# Designing a minibinder against a DUF2935 protein

The target is a DUF2935 domain-containing protein from Bacillota.

Target sequence: MRFYYGNKSINRVLDEMEFWKRQEAEHTVVIRKIVTDLEHPFQEKLEDLENEFSKIEERTVEYIQVLNRSGYSPTIYQEIMNLVNFALLQSEHFVVFLNKIINESQAVKNNRPAIIVINHIQRESEYFIGIARTILENYCYW

Starting binder sequence: SLEMLERSRKGYYALLMDVMNAYRDGEITKEEAEDFVEGFLEFLALIDIELKEENEKIAKKILNQ

Predicted complex (target, then binder):
């Protein structure tokens, strides 16, 4: 267990969380802007996902502020790891939902640039998923 | 922060280039590429506005020291 290194690593974890949750929220907006005729159920789900991602970004910022004021503690560390686990599951669900859009949306099937964009977005979410999994494997007590 | 905005802009530029390369490779038509670019460049401009605002904050902080 490397609590010295863990303290600096935890700040980097929170920075990555803040960045990627903001990016995923913005990605839902990009899709809606380039697929203006997207079916309403998909558009509504993307709007819901934008709000869900923004909430995790906000919680991440709150933990950054807590660490700046109070420093590291085992309790705060565990809360952050729980947030990382939630953020991981959220990104995994997003990738699955994007596959559903590609396979079921006529608006997207008729918009080849949108398919390229959604595939790009999936690769970026999968990059974060890989980071989050590595974090949980290295710092998880089980 | 300025670093996160710059990282974001680089990511969106890579996304733009994925679509432009698909056009160069003949995978999408010129019309499809033009329709995408029109909408996407407006989104990129929003990122650039945020970068300018952050740089102005930094400059203002320095000038008011």
């Amino acid at each position: 267990m490397r609590f010295y290194y863990g303290n600096k690593s935890i700040n980097r974890v929170l920075d990555e969380m803040e960045f990627w949750k903001r990016q995923e929220a913005e990605h839902t907006v990009v899709i809606r802007k380039i697929v203006t005729d997207l079916e309403h159920p998909f558009q509504e789900k993307l709007e819901d996902l934008e709000n869900e991602f923004s909430k995790i970004e906000e919680r991440t910022v709150e933990y950054i502020q807590v660490l700046n004021r109070s420093g590291y503690s085992p309790t705060i560390y565990q809360e952050i790891m729980n947030l990382v686990n939630f953020a991981l599951l959220q990104s995994e669900h997003f990738v699955v939902f994007l596959n559903k859009i590609i396979n079921e949306s006529q608006a997207v099937k008729n918009n080849r640039p949108a398919i390229i964009v959604i595939n790009h977005i999936q690769r970026e979410s999968e990059y974060f998923i890989g980071i989050a999994r590595t974090i949980l494997e290295n710092y998880c007590y089980w | 922060s300025l670093e996160m905005l710059e990282r974001s802009r680089k990511g969106y530029y890579a996304l733009l280039m994925d679509v432009m390369n698909a056009y160069r490779d003949g995978e999408i038509t010129k019309e499809e590429a033009e329709d995408f670019v029109e909408g996407f460049l407006e989104f990129l401009a929003l990122i650039d506005i945020e970068l300018k605002e952050e740089n102005e904050k930094i400059a203002k902080k320095i000038l008011n020291q």

All structures and binding effects described here are computed predictions, not measurements.

Round 1. Is the Y12F/F36V variant predicted to bind more tightly than the reference, meaning the best design so far (here the starting binder)? No; predicted binding is weaker. In binder helix 1, Phe12 keeps a ring against target Glu26, His27 and Val30 but lacks the hydroxyl that hydrogen-bonds to Glu26. In helix 2, the smaller Val36 still meets target Ile34 and Pro113 but no longer reaches Val117. Binder Glu32 also loses its salt bridge to target Arg112. Any of these losses could contribute.

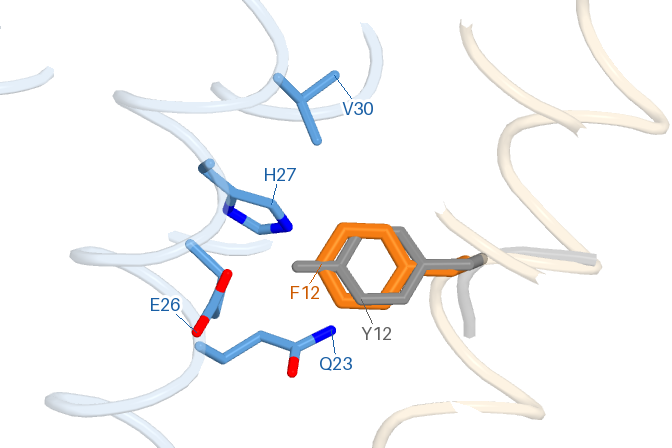
Y12F beside target Gln23, Glu26, His27 and Val30, with the old side chain gray, the new one orange and target residues blue. The close-ups each come from a single predicted structure, whose polar contacts are dashed; the discussion ignores those that don't recur across predictions.

Round 2. How does A14N/T29W/E32L compare with the reference in predicted affinity? It falls far short. In the reference, binder Ala14 and loop residue Thr29 only graze the target, while Glu32 in helix 2 rests against target Pro113 and pairs with Arg112. Leucine cannot supply that charge, a plausible cause, but the variant cannot be placed reliably, so its contacts are unknown.

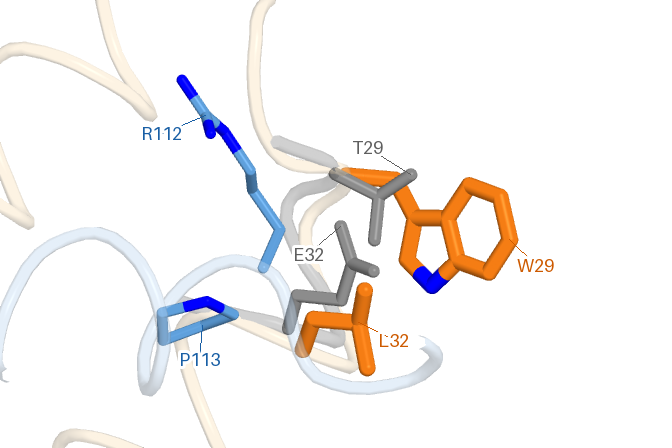
E32L and T29W with target Arg112 and Pro113.

Round 3. What is the expected consequence of M4F/S8R/Y13K, all in helix 1? Reduced binding. Binder Ser8 hydrogen-bonds to target Gln23; Arg8 trades this for a salt bridge to Glu26 and lies close to the target's Arg22, which may repel it. Binder Phe4 keeps methionine's contacts with target Glu18 and Phe19 but exchanges Asp15 for Arg22. Binder position 13 makes no lasting contact either way.

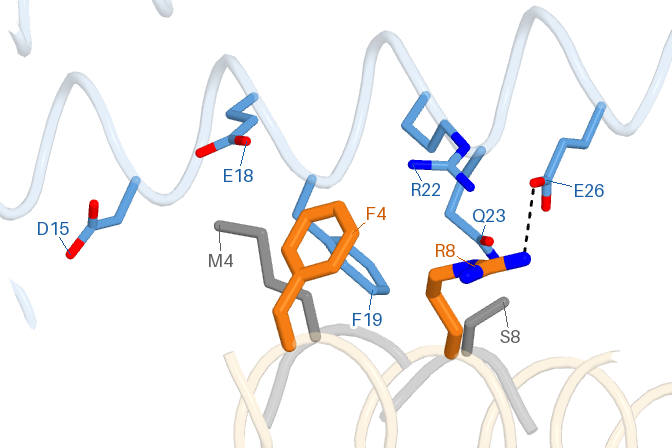
S8R and M4F with target Asp15, Glu18, Phe19, Arg22, Gln23 and Glu26.

Round 4. Is L15E/F43W predicted to bind more tightly than the reference? No, far less tightly, and no dependable bound structure emerges. In the reference, binder Leu15 in helix 1 lies against target Val117 and His120, and Phe43 in helix 2 covers target Val30. Burying a charged glutamate is probably costly, and tryptophan may be too bulky, but the two effects cannot be separated.

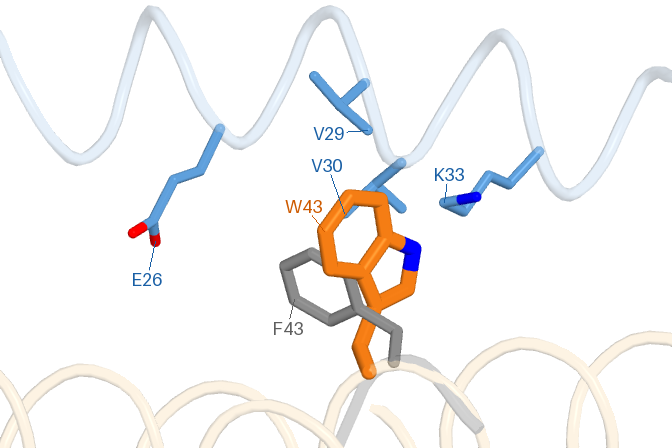
F43W, overlaid on the reference pose, with target Glu26, Val29, Val30 and Lys33.

Round 5. Does M4S/F40I/E50R do anything to predicted binding? Yes, it weakens it. Binder Ser4 hydrogen-bonds to target Arg22 but gives up methionine's packing against Asp15, Glu18 and Phe19. In helix 3, Glu50 pairs with target Arg22, whereas Arg50 pairs with target Glu26. Binder position 40 stays marginal, and Val19 loses target Ile116. The new polar contacts may not repay the lost packing.

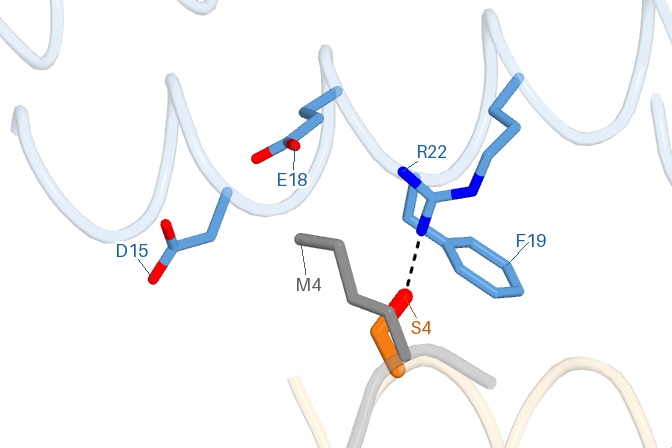
M4S with target Asp15, Glu18, Phe19 and Arg22.

Round 6. Would L15T/E50Q be expected to compromise the binder's hold on the target? Yes, severely, and the bound arrangement becomes uncertain. Threonine is shorter and more polar than binder Leu15, so it probably covers target Val117 and His120 poorly. Neutral Gln50 cannot keep the binder's salt bridge to target Arg22. As in round 4, suspicion falls on position 15, without proof.

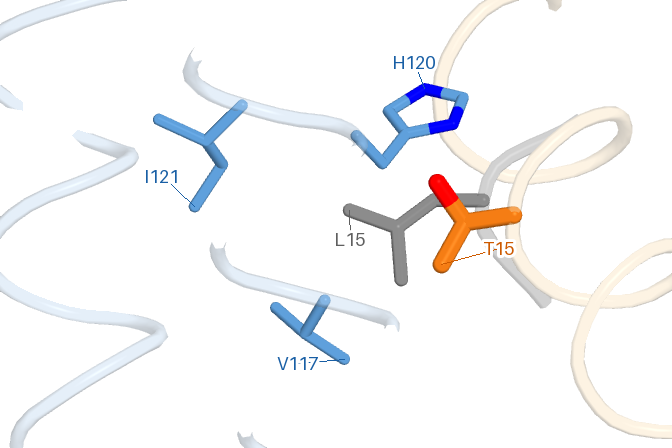
L15T, overlaid on the reference pose, with target Val117, His120 and Ile121.

Round 7. Does L15Q/E32S/F36D bind more tightly than the reference in the model? No; predicted binding is far weaker. Binder Leu15, Glu32 and Phe36 together engage target Ile34, Arg112, Pro113, Val117 and His120. In the variant the binder sits differently, and none of their replacements keeps a stable contact. These polar side chains seem ill suited to the nonpolar core of that patch.

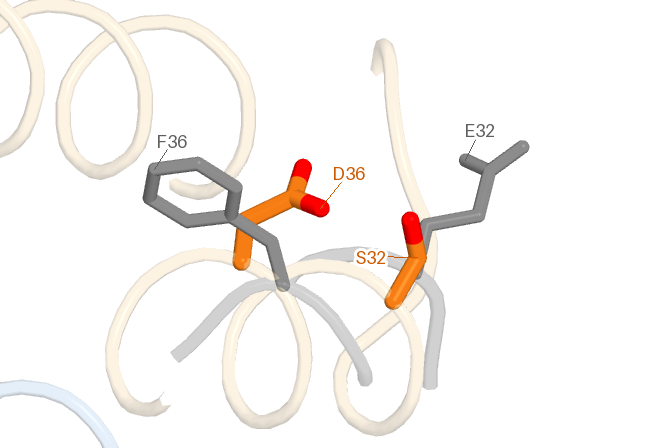
F36D and E32S, with the old binder overlaid on the new pose and no target residue near enough to draw.

Round 8. How does R7V/A14S/D18L compare with the reference in modelled affinity? It falls short. Binder Val7 still touches target Phe19 but loses arginine's salt bridge to Glu16. Binder Leu18 leans on target Ile116 and His120, replacing aspartate's hydrogen bond to His120 and salt bridge to Arg123. Binder Ser14 has no steady partner, and Ser8 loses target Gln23. Nonpolar contact appears a poor substitute for these polar links along helix 1.

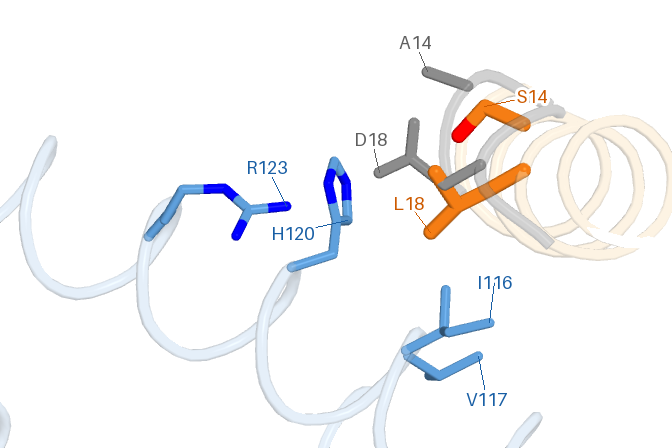
D18L and A14S with target Ile116, Val117, His120 and Arg123.

Round 9. What is the predicted consequence of E32R/F40L in helix 2? Greatly reduced binding. Binder Arg32 still touches target Pro113, but the reversed charge cannot pair with Arg112. Binder Leu40 gains contact with target Ile34, and binder Glu27 forms its own salt bridge to Arg112 while losing a backbone hydrogen bond there. These gains apparently do not compensate, which suggests that the placement of the acid matters.

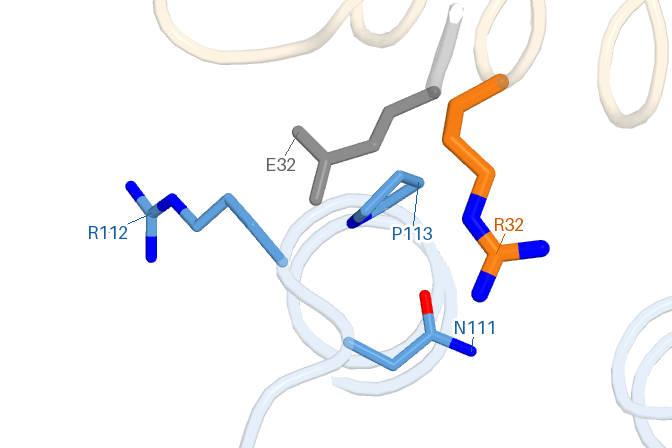
E32R with target Asn111, Arg112 and Pro113.

Round 10. Is L2E/D35N/E54R predicted to bind more tightly than the reference? Yes, more tightly, and it becomes the new reference. These positions, in helices 1, 2 and 3 respectively, have no lasting target contact before or after. Elsewhere, binder Glu42 and Phe43 gain target Lys33, and binder Ile47 gains target Glu26. Binder Glu50 loses both its salt bridge to target Arg22 and its closeness to the like-charged Glu26, and binder Ile28 leaves target Arg112. The benefit may be indirect, and no single mutation can be credited.

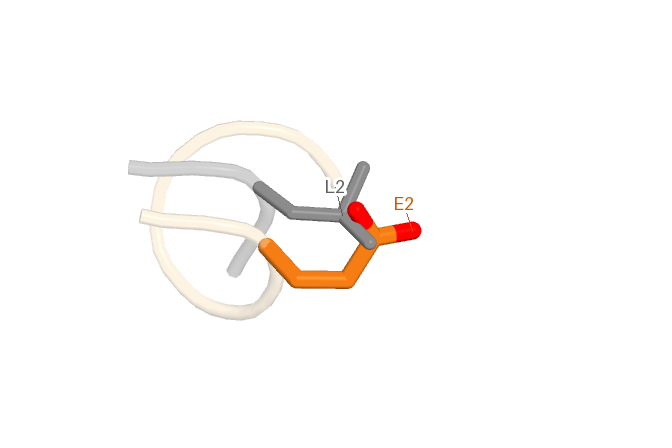
L2E, with no target residue near enough to draw.

Round 11. Does R7E/I47V change computed binding at all? Yes, it weakens it greatly. Binder Glu7 stays against target Phe19 but pairs with Arg22 instead of Glu16. Nearby, binder Met4 loses target Glu18 and Phe19, and binder Ser8 switches from target Gln23 to Glu26. The shorter Val47 in helix 2 no longer reaches target Glu26. Charge reversal may pull helix 1 out of its favored position.

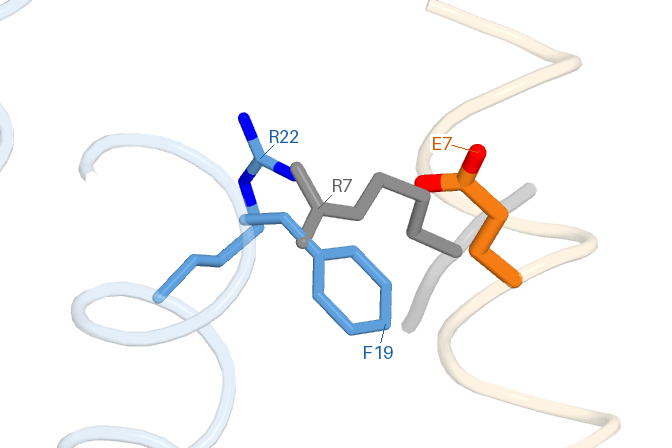
R7E, with the old binder overlaid on the new pose, beside target Phe19 and Arg22.

Round 12. Would S8T/I28W/E42Y be likely to loosen the binder's hold? Yes, the predicted hold is far weaker, with no trustworthy placement on the target. In the reference, binder Ser8 hydrogen-bonds to target Gln23, the loop's Ile28 touches target Pro113, and Glu42 in helix 2 meets target Lys33. Every replacement is larger, so crowding is possible, though there are no new contacts to confirm it.

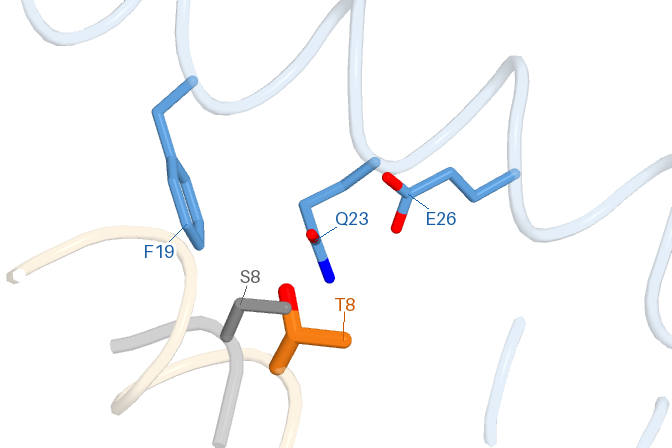
S8T, overlaid on the reference pose, with target Phe19, Gln23 and Glu26.

Round 13. Is the L15K/E32Y/I47K variant expected to bind more tightly than the reference? No; predicted binding is far weaker, and the complex cannot be modelled with confidence. Lysines replace the binder's nonpolar contacts with target Val117, His120 and Glu26, while tyrosine removes the acid facing target Arg112. Variants carrying either charge at binder position 15 have now fared badly, consistent with a need for a hydrophobic side chain.

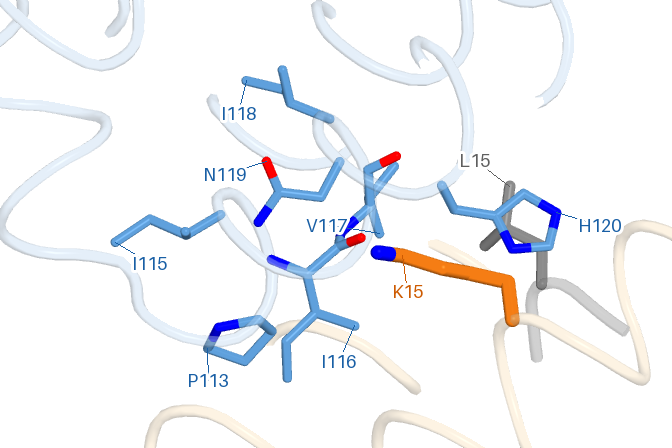
L15K, overlaid on the reference pose, with target residues including Ile116, Val117 and His120.

Round 14. How does E27L/N55L compare with the reference in predicted affinity? It outperforms the reference and replaces it. The binder's loop residue 27 hydrogen-bonds to target Arg112 through its backbone, so leucine keeps that link. Position 55 in helix 3 has no steady target contact before or after. The contacts do not explain the gain, and either mutation could be responsible.

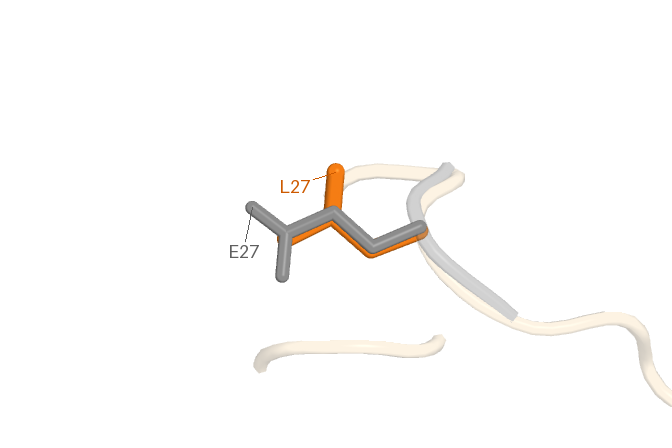
E27L, with no target residue close enough to show.

Round 15. What is the computed consequence of M4Q/N35K? Essentially unaltered binding, so the reference stays. Binder Gln4 keeps methionine's contact with target Phe19, loses Glu18, and hydrogen-bonds to Arg22 and the backbone of Asp15. Binder position 35 remains without a partner. Unlike the serine and phenylalanine tried earlier, glutamine resembles methionine in length and flexibility, which may explain the tolerance.

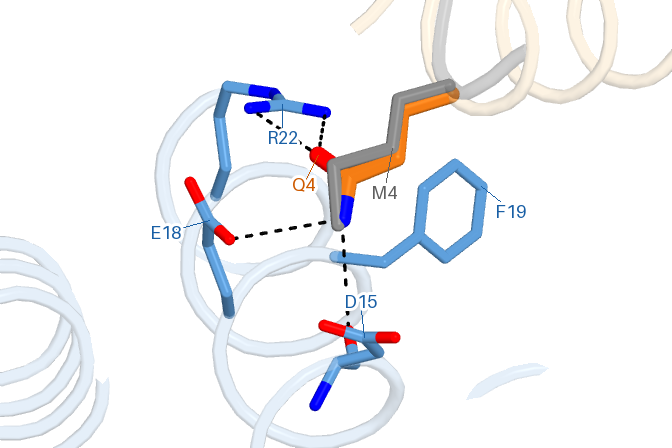
M4Q with target Asp15, Glu18, Phe19 and Arg22.

Round 16. Is L27E/I28V/G39K predicted to bind more tightly than the reference? No, about as tightly, and it is not carried forward. The restored binder Glu27 keeps the backbone bond to target Arg112, and binder Val28 touches Arg112 as well as Pro113. In helix 2, Lys39 reaches target Ile34 and Thr36, where glycine hardly made contact. Binder Leu27 thus seems dispensable, although the accompanying mutations could mask its loss.

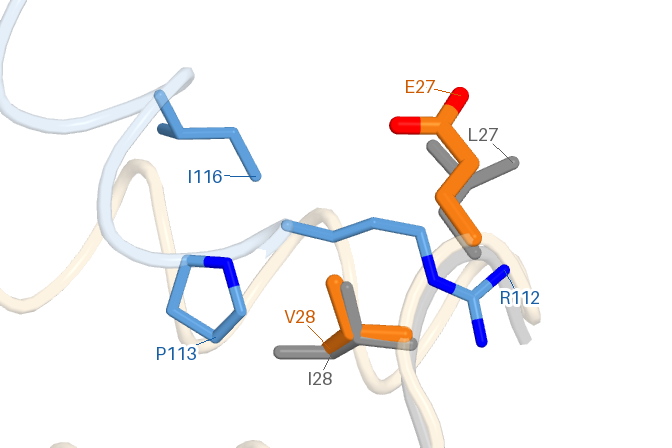
I28V and L27E with target Arg112, Pro113 and Ile116.

Round 17. Does E42D/K60D do anything to predicted binding? Not really; it is about neutral, and the reference stands. Binder Glu42 forms a salt bridge with target Lys33, which the shorter Asp42 only brushes. Position 60 in helix 3 makes no stable contact in either form. That salt bridge therefore appears to contribute little.

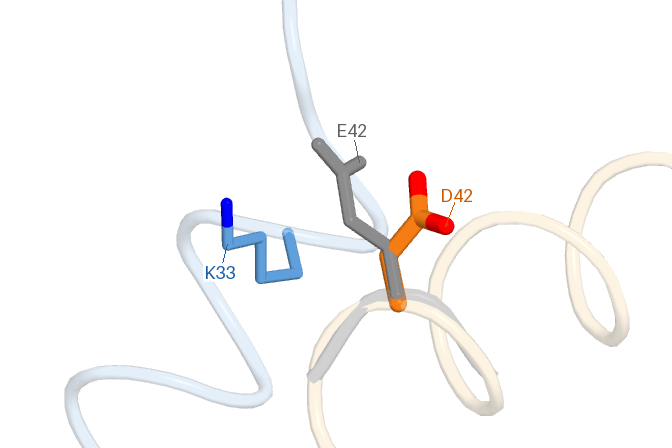
E42D with target Lys33.

The best design overall is the round 14 variant, which carries L2E/E27L/D35N/E54R/N55L. It is predicted to bind far better than the starting binder, with a confidently modelled interface.

Final binder sequence: SEEMLERSRKGYYALLMDVMNAYRDGLITKEEAENFVEGFLEFLALIDIELKERLEKIAKKILNQ

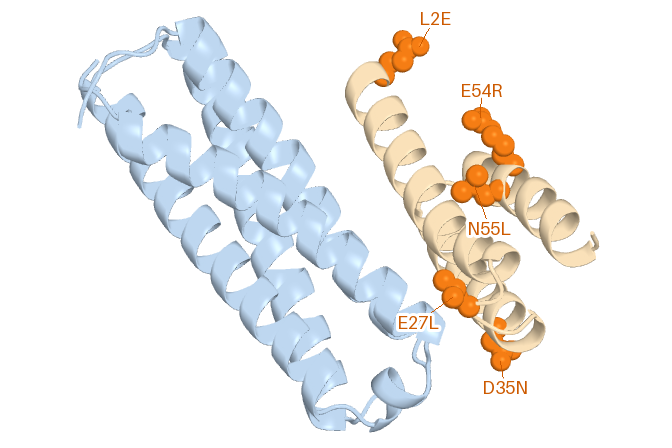
The final complex, with the target pale blue, the binder pale orange and side chains that differ from the start as orange spheres.

What does this target want from a binder? The predictions favor a hydrophobic center, with binder Leu15 against target Val117 and His120, Phe36 against target Ile34, Pro113 and Val117, and Phe43 over target Val29 and Val30. Around it they favor matched polar partners: on the binder, an acid at 32 for target Arg112, Asp18 for target His120 and Arg123, Arg7 for target Glu16, a small Ser8 for target Gln23, and the Tyr12 hydroxyl for target Glu26. Binder position 4 seems to suit a long, flexible side chain beside target Phe19, while positions 27 and 42 are more forgiving.

The predictions disfavor polar or charged residues at binder position 15, smaller ones at 36, loss or reversal of charge at 7 and 32, and possibly extra bulk at 8, 28 and 43. Because the mutations came in groups, these preferences are inferences. The predicted gains come from leaving the contacting side chains intact and varying those outside the interface.